A tyrosine on a short helix marked the middle of the site on this target, a bacterial UDP-glucose 6-dehydrogenase sequence that may represent a single domain. The binder was a 114-residue nanobody. All structures and binding effects described here came from computation, not experiment.

Target sequence: MQGKTVALWGLAFKPETDDMREAPALVLIDKLLKAGCKVRAYDPAAVQECKRRIGDTIYYACDMYDAVLDADVLMLVTEWKEFRLPSWAVIKKTMSRQIVLDGRNIYDKKEMEELGFVYHCIGK

Starting nanobody: QVQLQESGGGLVQAGGSLRLSCAASGSISSRDLVGWYRQAPGKQREFVAISFDDLTDYAGSVKGRFTISRDNAKNTVYLQMNSLEPEDTAVYYCNVRRRYGSYWGQGTQVTVSA

Folding the sequences together gives this model.
Amino acid sequence: MQGKTVALWGLAFKPETDDMREAPALVLIDKLLKAGCKVRAYDPAAVQECKRRIGDTIYYACDMYDAVLDADVLMLVTEWKEFRLPSWAVIKKTMSRQIVLDGRNIYDKKEMEELGFVYHCIGK
Amino acid sequence: QVQLQESGGGLVQAGGSLRLSCAASGSISSRDLVGWYRQAPGKQREFVAISFDDLTDYAGSVKGRFTISRDNAKNTVYLQMNSLEPEDTAVYYCNVRRRYGSYWGQGTQVTVSA
Repeated sequence: MQGKTVALWGLAFKPETDDMREAPALVLIDKLLKAGCKVRAYDPAAVQECKRRIGDTIYYACDMYDAVLDADVLMLVTEWKEFRLPSWAVIKKTMSRQIVLDGRNIYDKKEMEELGFVYHCIGK
Repeated sequence: QVQLQESGGGLVQAGGSLRLSCAASGSISSRDLVGWYRQAPGKQREFVAISFDDLTDYAGSVKGRFTISRDNAKNTVYLQMNSLEPEDTAVYYCNVRRRYGSYWGQGTQVTVSA
């Protein structure tokens, strides 16, 4: 993972909040940074709370497309409604590698693979 | 560095149209991720539209009513807004993102009256 760029969609514990108490994103970010990764993250509500906790140790993207720009992998962490139907064509063109790790199990594996992504569901 | 200036905002009645322009001080290429965002009072800035190369995407609330376009030769980004609703009232910002930078305009106010 050294030197790879990881895009995160979601920081909050759950949709419709900025709450990061017990948020999986914080544990994940710590592990990624210790592995030498660069992290780009977007969340519609939790950016300020995340900054309060970890500062500018990661890049805070202004939307989901900014987060994936030149990323090697996209990880879905929080299942915000706006992440359900993105333009996968734009994402495919802007990522360095077309790898999607779905921590919330909201995408269809066959559909994602037909679009040209390597897809893994890693959520429960 | 790129300086961005929005224009074309104003007061319009519901059902009306406006065209926003965003003039850039430097070159815009097909490799720039270009977008429009908006922020209503008391709300967070929200995504409206993006353009990258020949691809576009829109927020669900504006799809079919708004069209992003750009003229790279003129270093200008446009947002055509049709069938405006009072809920579209906001300050509209244009944005250009490159691998190493993100550039924002200062915004233009759009107010849609019932």

Residues are numbered sequentially along each chain, not by an antibody scheme. The target's tyrosine, Y65, lay between a helix carrying V90 and K93 and an acidic stretch containing D63, D66 and D70. Initially, the binder's CDR2 faced that helix and its CDR3 faced the acidic residues. Each variant was compared with the parent, the best design up to that point. Mutations always belong to the binder, and the partners they touch belong to the target.

## Variant 1: CDR2

With I50->F and L55->F, the binder was predicted to bind far worse. I50 had rested against Y65 and V90, and L55 against A89, V90 and K93. The variant could not be placed reliably, so crowding by the two rings was only a possible explanation. The parent stayed.

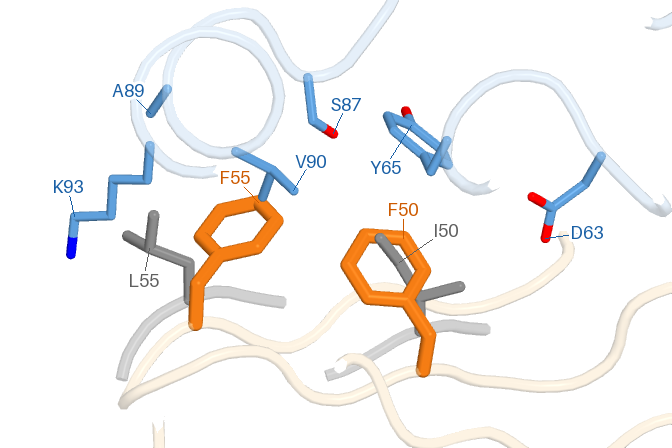
I50->F and L55->F near target Y65, V90 and K93, with old side chains gray, new ones orange and target residues blue. Each close-up shows one of several predicted models, with close polar atoms joined by dashes; only those that persist from model to model count as bonds in the text.

## Variant 2: CDR2 and CDR3

For the I50->V and S102->A variant, predicted binding improved. The shorter valine kept Y65 but left V90, while the binder's D53 settled against K93. Position 102 only grazed Y59 either way. Trimming position 50 may have let CDR2 sit more comfortably. Both mutations were carried forward.

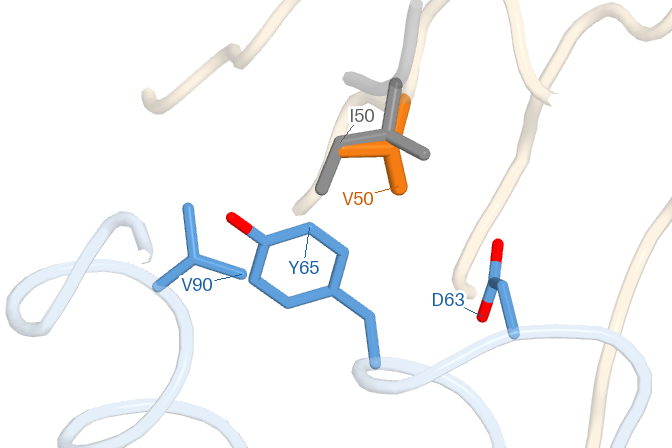
I50->V beside target D63, Y65 and V90.

## Variant 3: CDR3

The binder was altered by Y100->W and G101->V, and its modelled grip tightened. Y100 had lacked a stable partner, whereas tryptophan lay against T5, K38, R40 and Y59. A broad indole suits the long side chains of lysine and arginine, and probably mattered more than V101, which, like glycine, merely brushed Y59. Both were kept.

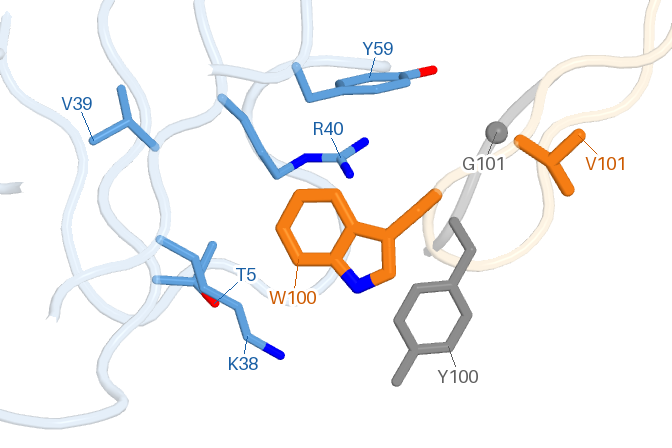
Y100->W and G101->V near target T5, K38, R40 and Y59.

## Variant 4: CDR2 and CDR3

For D57->G with R99->P, computed affinity held roughly steady. Glycine gave up the hydrogen bond to Y65 and close contact with S87, though the binder's T56 gained a backbone hydrogen bond to S87. Proline traded a backbone hydrogen bond to R40 for contact with L69 and D70. Gains and losses may have cancelled, and neither mutation was adopted.

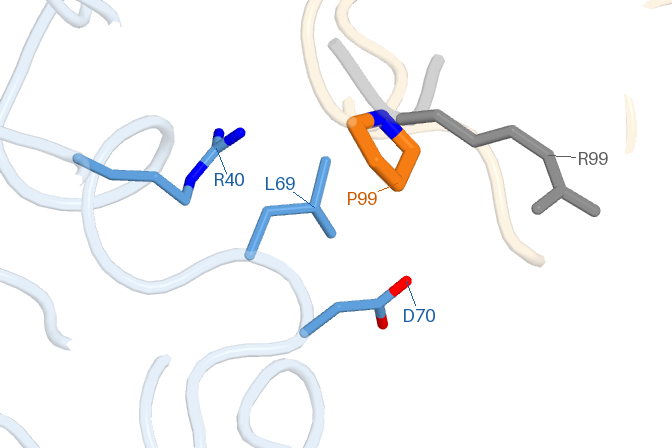
R99->P near target R40, L69 and D70.

## Variant 5: CDR1 and CDR2

L33->S with D54->E appeared to impair predicted binding. Serine no longer reached Y65 and D66, and glutamate lost the salt bridge to K93. A new salt bridge from the binder's R99 to D70 evidently did not compensate, and the parent remained.

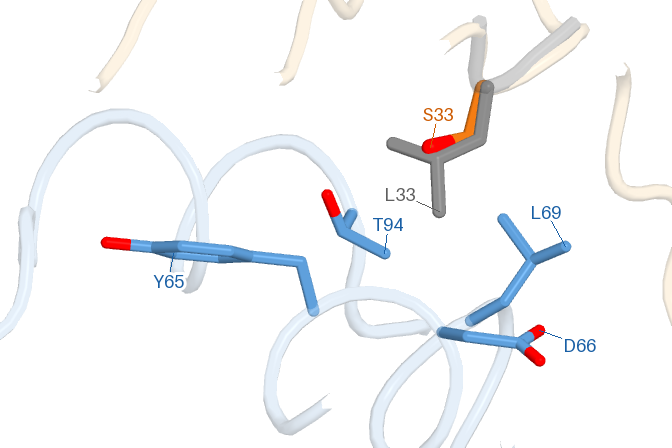
L33->S near target Y65, D66 and L69.

## Variant 6: CDR2

Introduced together, L55->I and D57->V severely compromised computed affinity. Isoleucine kept leucine's partners. Valine touched Y65, S87 and V90 but could not hydrogen-bond to Y65, and the binder's R31 lost its hydrogen bond to the K93 backbone. These changes hardly explained so large a drop. The pair was discarded.

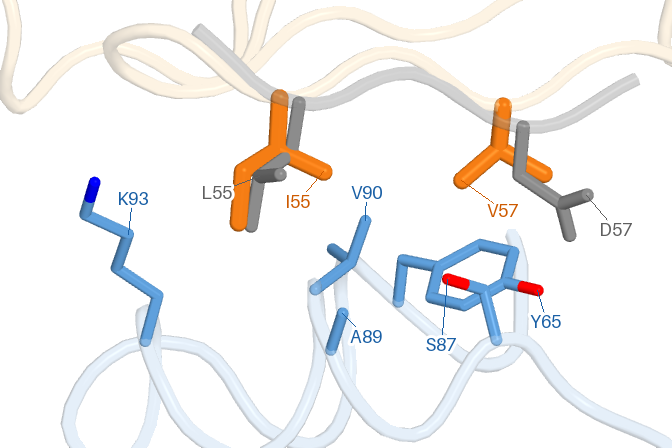
L55->I and D57->V near target Y65, S87, V90 and K93.

## Variant 7: CDR3

With R97->H and A102->E, the binder was expected to bind worse. Histidine touched C62 and hydrogen-bonded to D66, but arginine's salt bridge to D63 was gone. Glutamate put a negative charge near D66. Both changes plausibly suited this acidic patch poorly, and neither was kept.

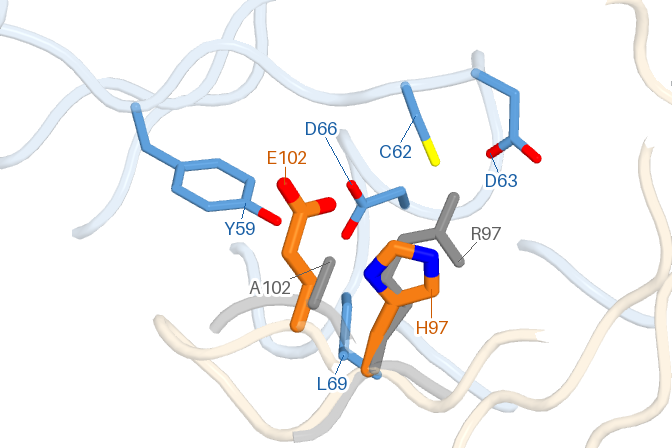
R97->H and A102->E near target C62, D63 and D66.

## Variant 8: CDR2

For V50->F with F52->Y, predicted binding deteriorated sharply. F50 reached V90 as well as Y65, and Y52 added L69 to its K93 and T94 contacts. However, the binder's F47 left Y65, its L55 left A89, and its R31 lost the K93 backbone. The extra bulk may have pushed these neighbours away. The parent stayed.

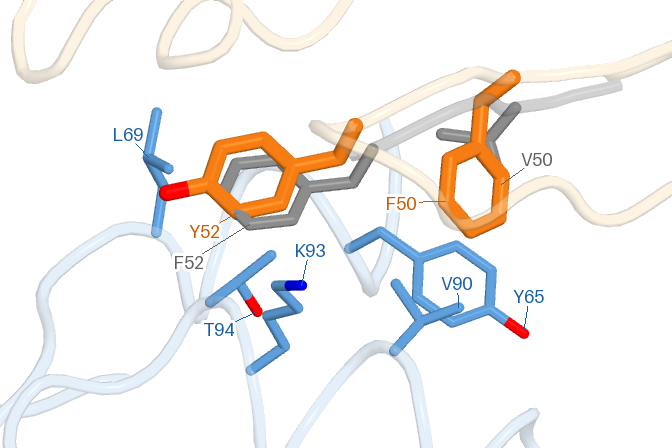
V50->F and F52->Y among target Y65, L69, V90 and K93.

## Variant 9: CDR1 and CDR2

The mutations L33->F and L55->F greatly loosened the modelled grip. F33 left D66 and spread across Y65, L69, V90 and T94, while F55 shifted from A89 and K93 toward Y65 and S87. The binder's D54 lost its salt bridge to K93. The rings seemed to disturb the existing fit, and were dropped.

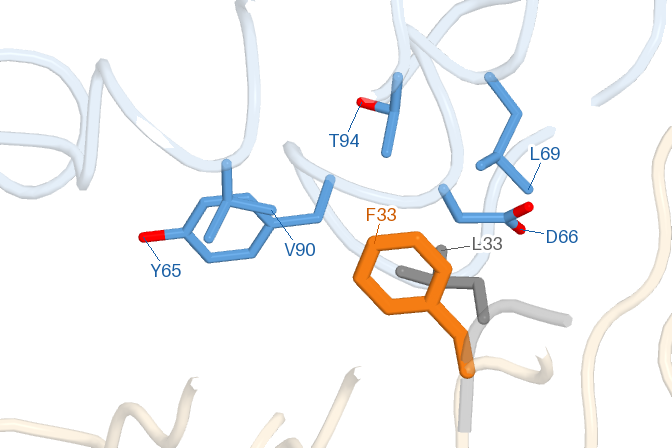
L33->F among target Y65, L69, V90 and T94.

## Variant 10: CDR1 and CDR3

For V34->L with R99->P, computed affinity improved. Neither residue at position 34 touched the target steadily. Proline again exchanged the R40 hydrogen bond for L69 and D70, and the binder's F52 now reached L69. Proline may have stiffened the loop usefully, although L34 could have helped indirectly. Both entered the parent.

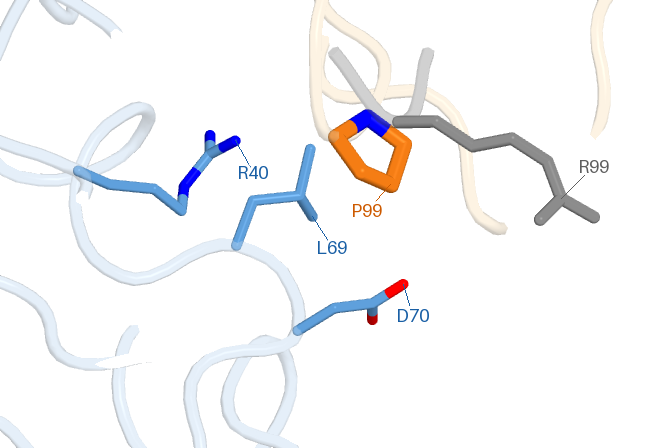
R99->P beside target R40, L69 and D70.

## Variant 11: CDR2 and CDR3

D54->E with P99->G appeared to leave predicted binding about the same. This time glutamate preserved the K93 salt bridge, which cast suspicion on L33->S in variant 5. Glycine left L69 and D70 but restored the backbone hydrogen bond to R40, so proline seemed dispensable here. The parent was retained.

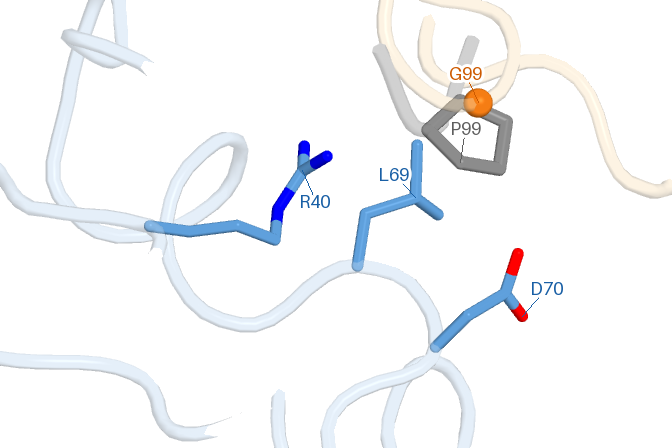
P99->G near target R40, L69 and D70.

## Variant 12: CDR1 and CDR2

Introducing R31->E and V50->E gave a much poorer computed affinity. R31 had formed a salt bridge with D70 and a hydrogen bond to the K93 backbone, and V50 had touched Y65. No dependable pose emerged, but repulsion from D70 and burial of a charge beside Y65 were plausible causes. Neither mutation survived.

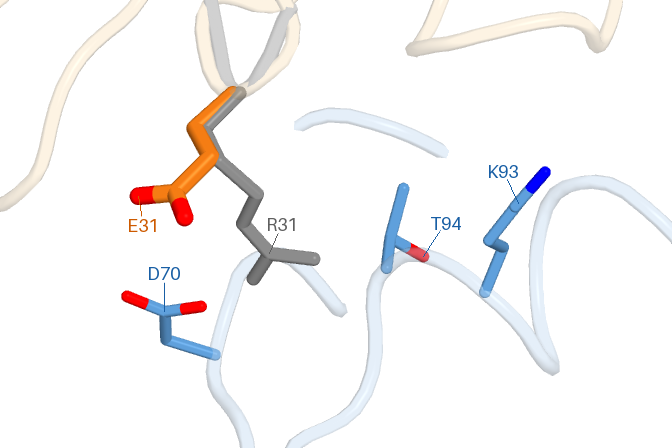
R31->E near target D70, K93 and T94, with the variant overlaid on the parent's pose.

## Variant 13: CDR2 and CDR3

With F52->R and R98->K, the binder was predicted to bind about equally well. R52 left L69 and T94 but hydrogen-bonded to the K93 backbone, as the binder's R31 lost that bond and its D54 lost the salt bridge. The binder's L33 picked up L69 and T94, perhaps compensating. Position 98 remained peripheral, and the parent stood.

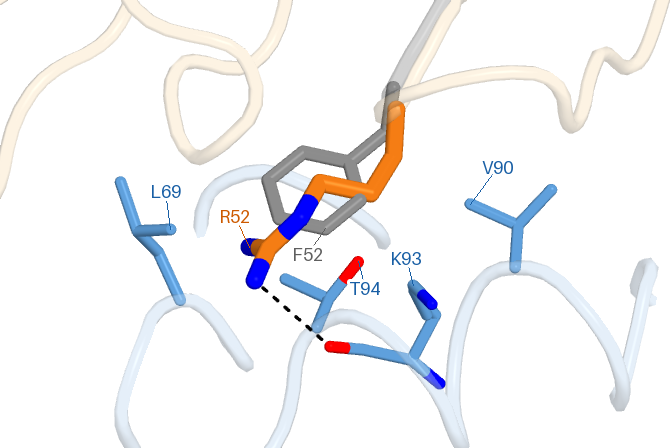
F52->R near target L69, K93 and T94.

## Variant 14: CDR3

For R98->F with P99->F, predicted binding fell steeply. F98 only skimmed the target, while F99 left L69 and reached T5, K38 and R40. The binder's R31 lost its links to both D70 and K93, suggesting that the new packing cost more valuable polar contacts. Both mutations were rejected.

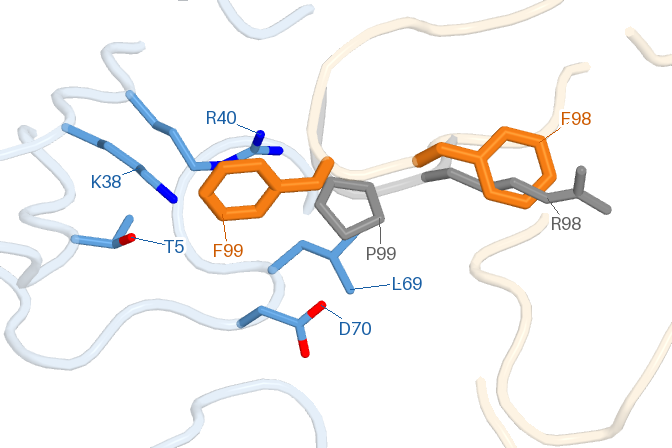
R98->F and P99->F near target K38, R40, L69 and D70.

## Variant 15: CDR2 and CDR3

The binder received D57->G and R98->K, and its modelled grip weakened. Glycine again surrendered the Y65 hydrogen bond, and the binder's P99 slipped off D70. Because K98 made little contact and had been tolerated in variant 13, glycine was the likelier cause. The parent stayed.

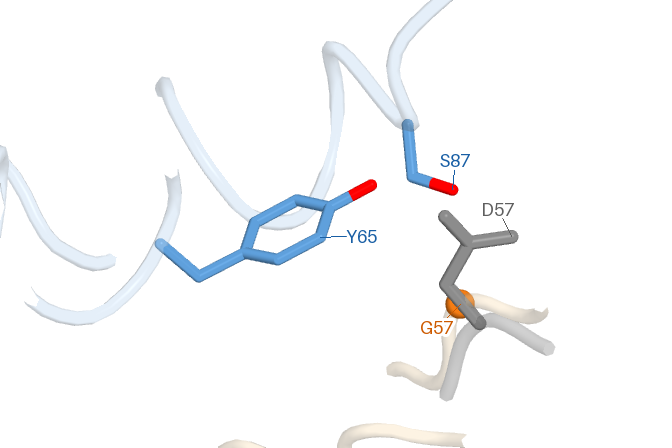
D57->G beside target Y65 and S87.

## Variant 16: CDR2 and CDR3

For D57->N with V101->M, computed affinity declined. Asparagine kept the hydrogen bond to Y65 and contact with S87, but no longer packed against the tyrosine. Methionine, like valine, scarcely met Y59. A neutral amide may have been a weaker partner than the carboxylate, though the mutations were not separated. Neither was kept.

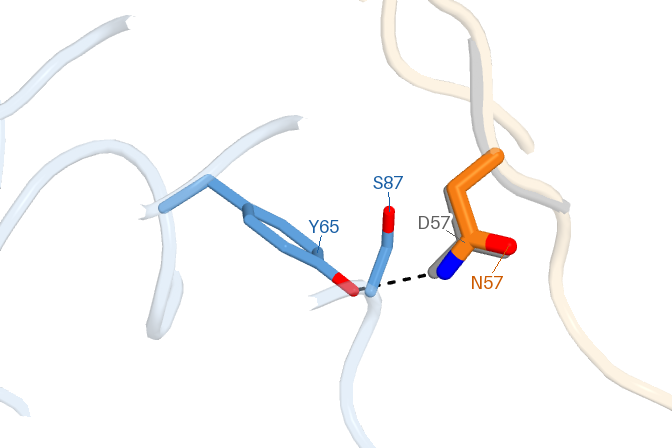
D57->N beside target Y65 and S87.

## Variant 17: CDR3

P99->S with W100->R appeared to weaken predicted binding. Serine swapped L69 and D70 for the R40 backbone hydrogen bond. Arginine abandoned tryptophan's whole patch and brought a positive charge close to K38, probably an unfavorable exchange. The parent remained.

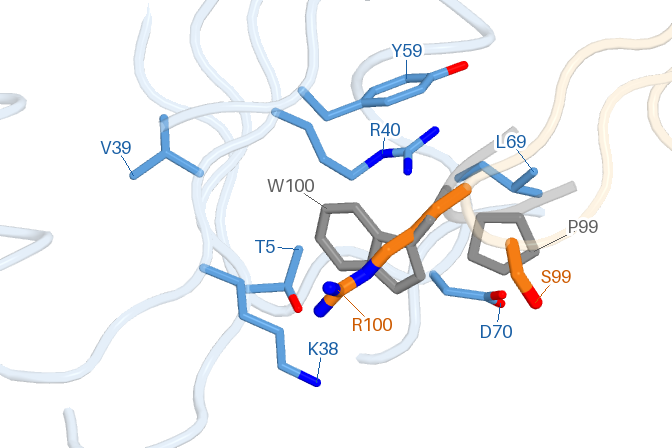
P99->S and W100->R near target K38, R40, Y59 and L69.

## Variant 18: CDR1

Introduced together, R31->Y and L33->F badly compromised computed affinity. Tyrosine replaced neither of arginine's links to D70 and K93. F33 again left D66 and reached V90 and T94, while the binder's F52 lost L69. Lost charge pairing and crowding could both have contributed. The pair was discarded.

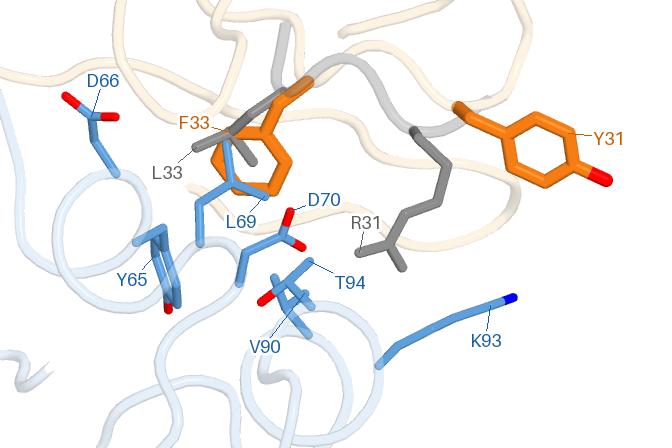
R31->Y and L33->F near target Y65, D70, V90 and K93.

## Variant 19: CDR2 and CDR3

With F52->L and P99->S, the binder was expected to bind worse. Leucine kept K93 and T94 but missed L69, and serine left L69 and D70 for the R40 hydrogen bond. Uncovering L69 from both sides may have caused the decline. Neither mutation was adopted.

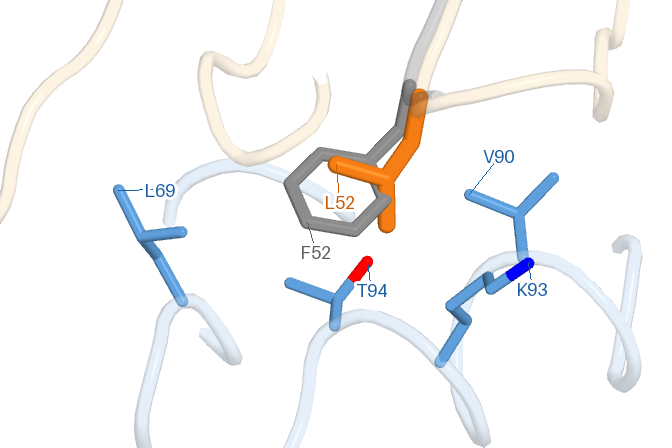
F52->L near target L69, K93 and T94.

## What the predictions favored

The best design was variant 10, carrying V34->L, I50->V, R99->P, Y100->W, G101->V and S102->A. It was predicted to bind far better than the start, with a confidently modelled interface.

Final nanobody: QVQLQESGGGLVQAGGSLRLSCAASGSISSRDLLGWYRQAPGKQREFVAVSFDDLTDYAGSVKGRFTISRDNAKNTVYLQMNSLEPEDTAVYYCNVRRPWVAYWGQGTQVTVSA

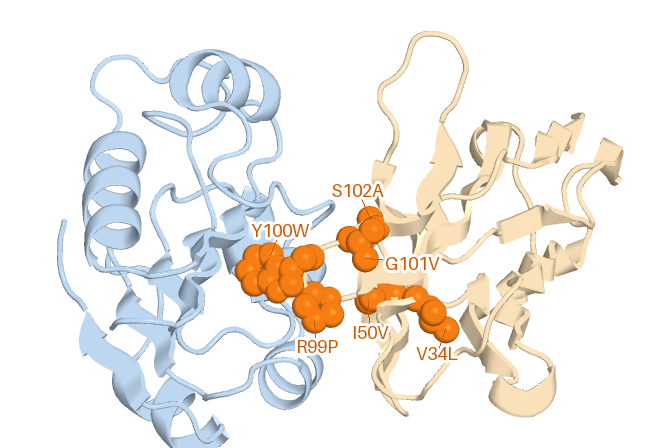
The final complex, with the target pale blue, the binder pale orange and side chains that differ from the start as orange spheres.

Around the target's Y65 and V90, the predictions favored modest aliphatic side chains at binder positions 33, 50 and 55, with aspartate at 57 to hydrogen-bond to the tyrosine. They also favored complementary charges: binder R31 and R97 facing target D70 and D63, and acidic residues at 53 and 54 facing K93. Binder Y37, F47 and W104 supplied framework contacts that were never mutated.

Rings fared best toward the edges, with binder W100 over the target's strands and F52 against L69 and K93, although arginine was tolerated at 52. Position 99 suited proline or glycine. Because mutations came in pairs, these individual preferences remained inferences. The predictions argued against phenylalanine at 33, 50, 55 or 99, a charge at 50, and like charges beside the target's K38, D66 or D70.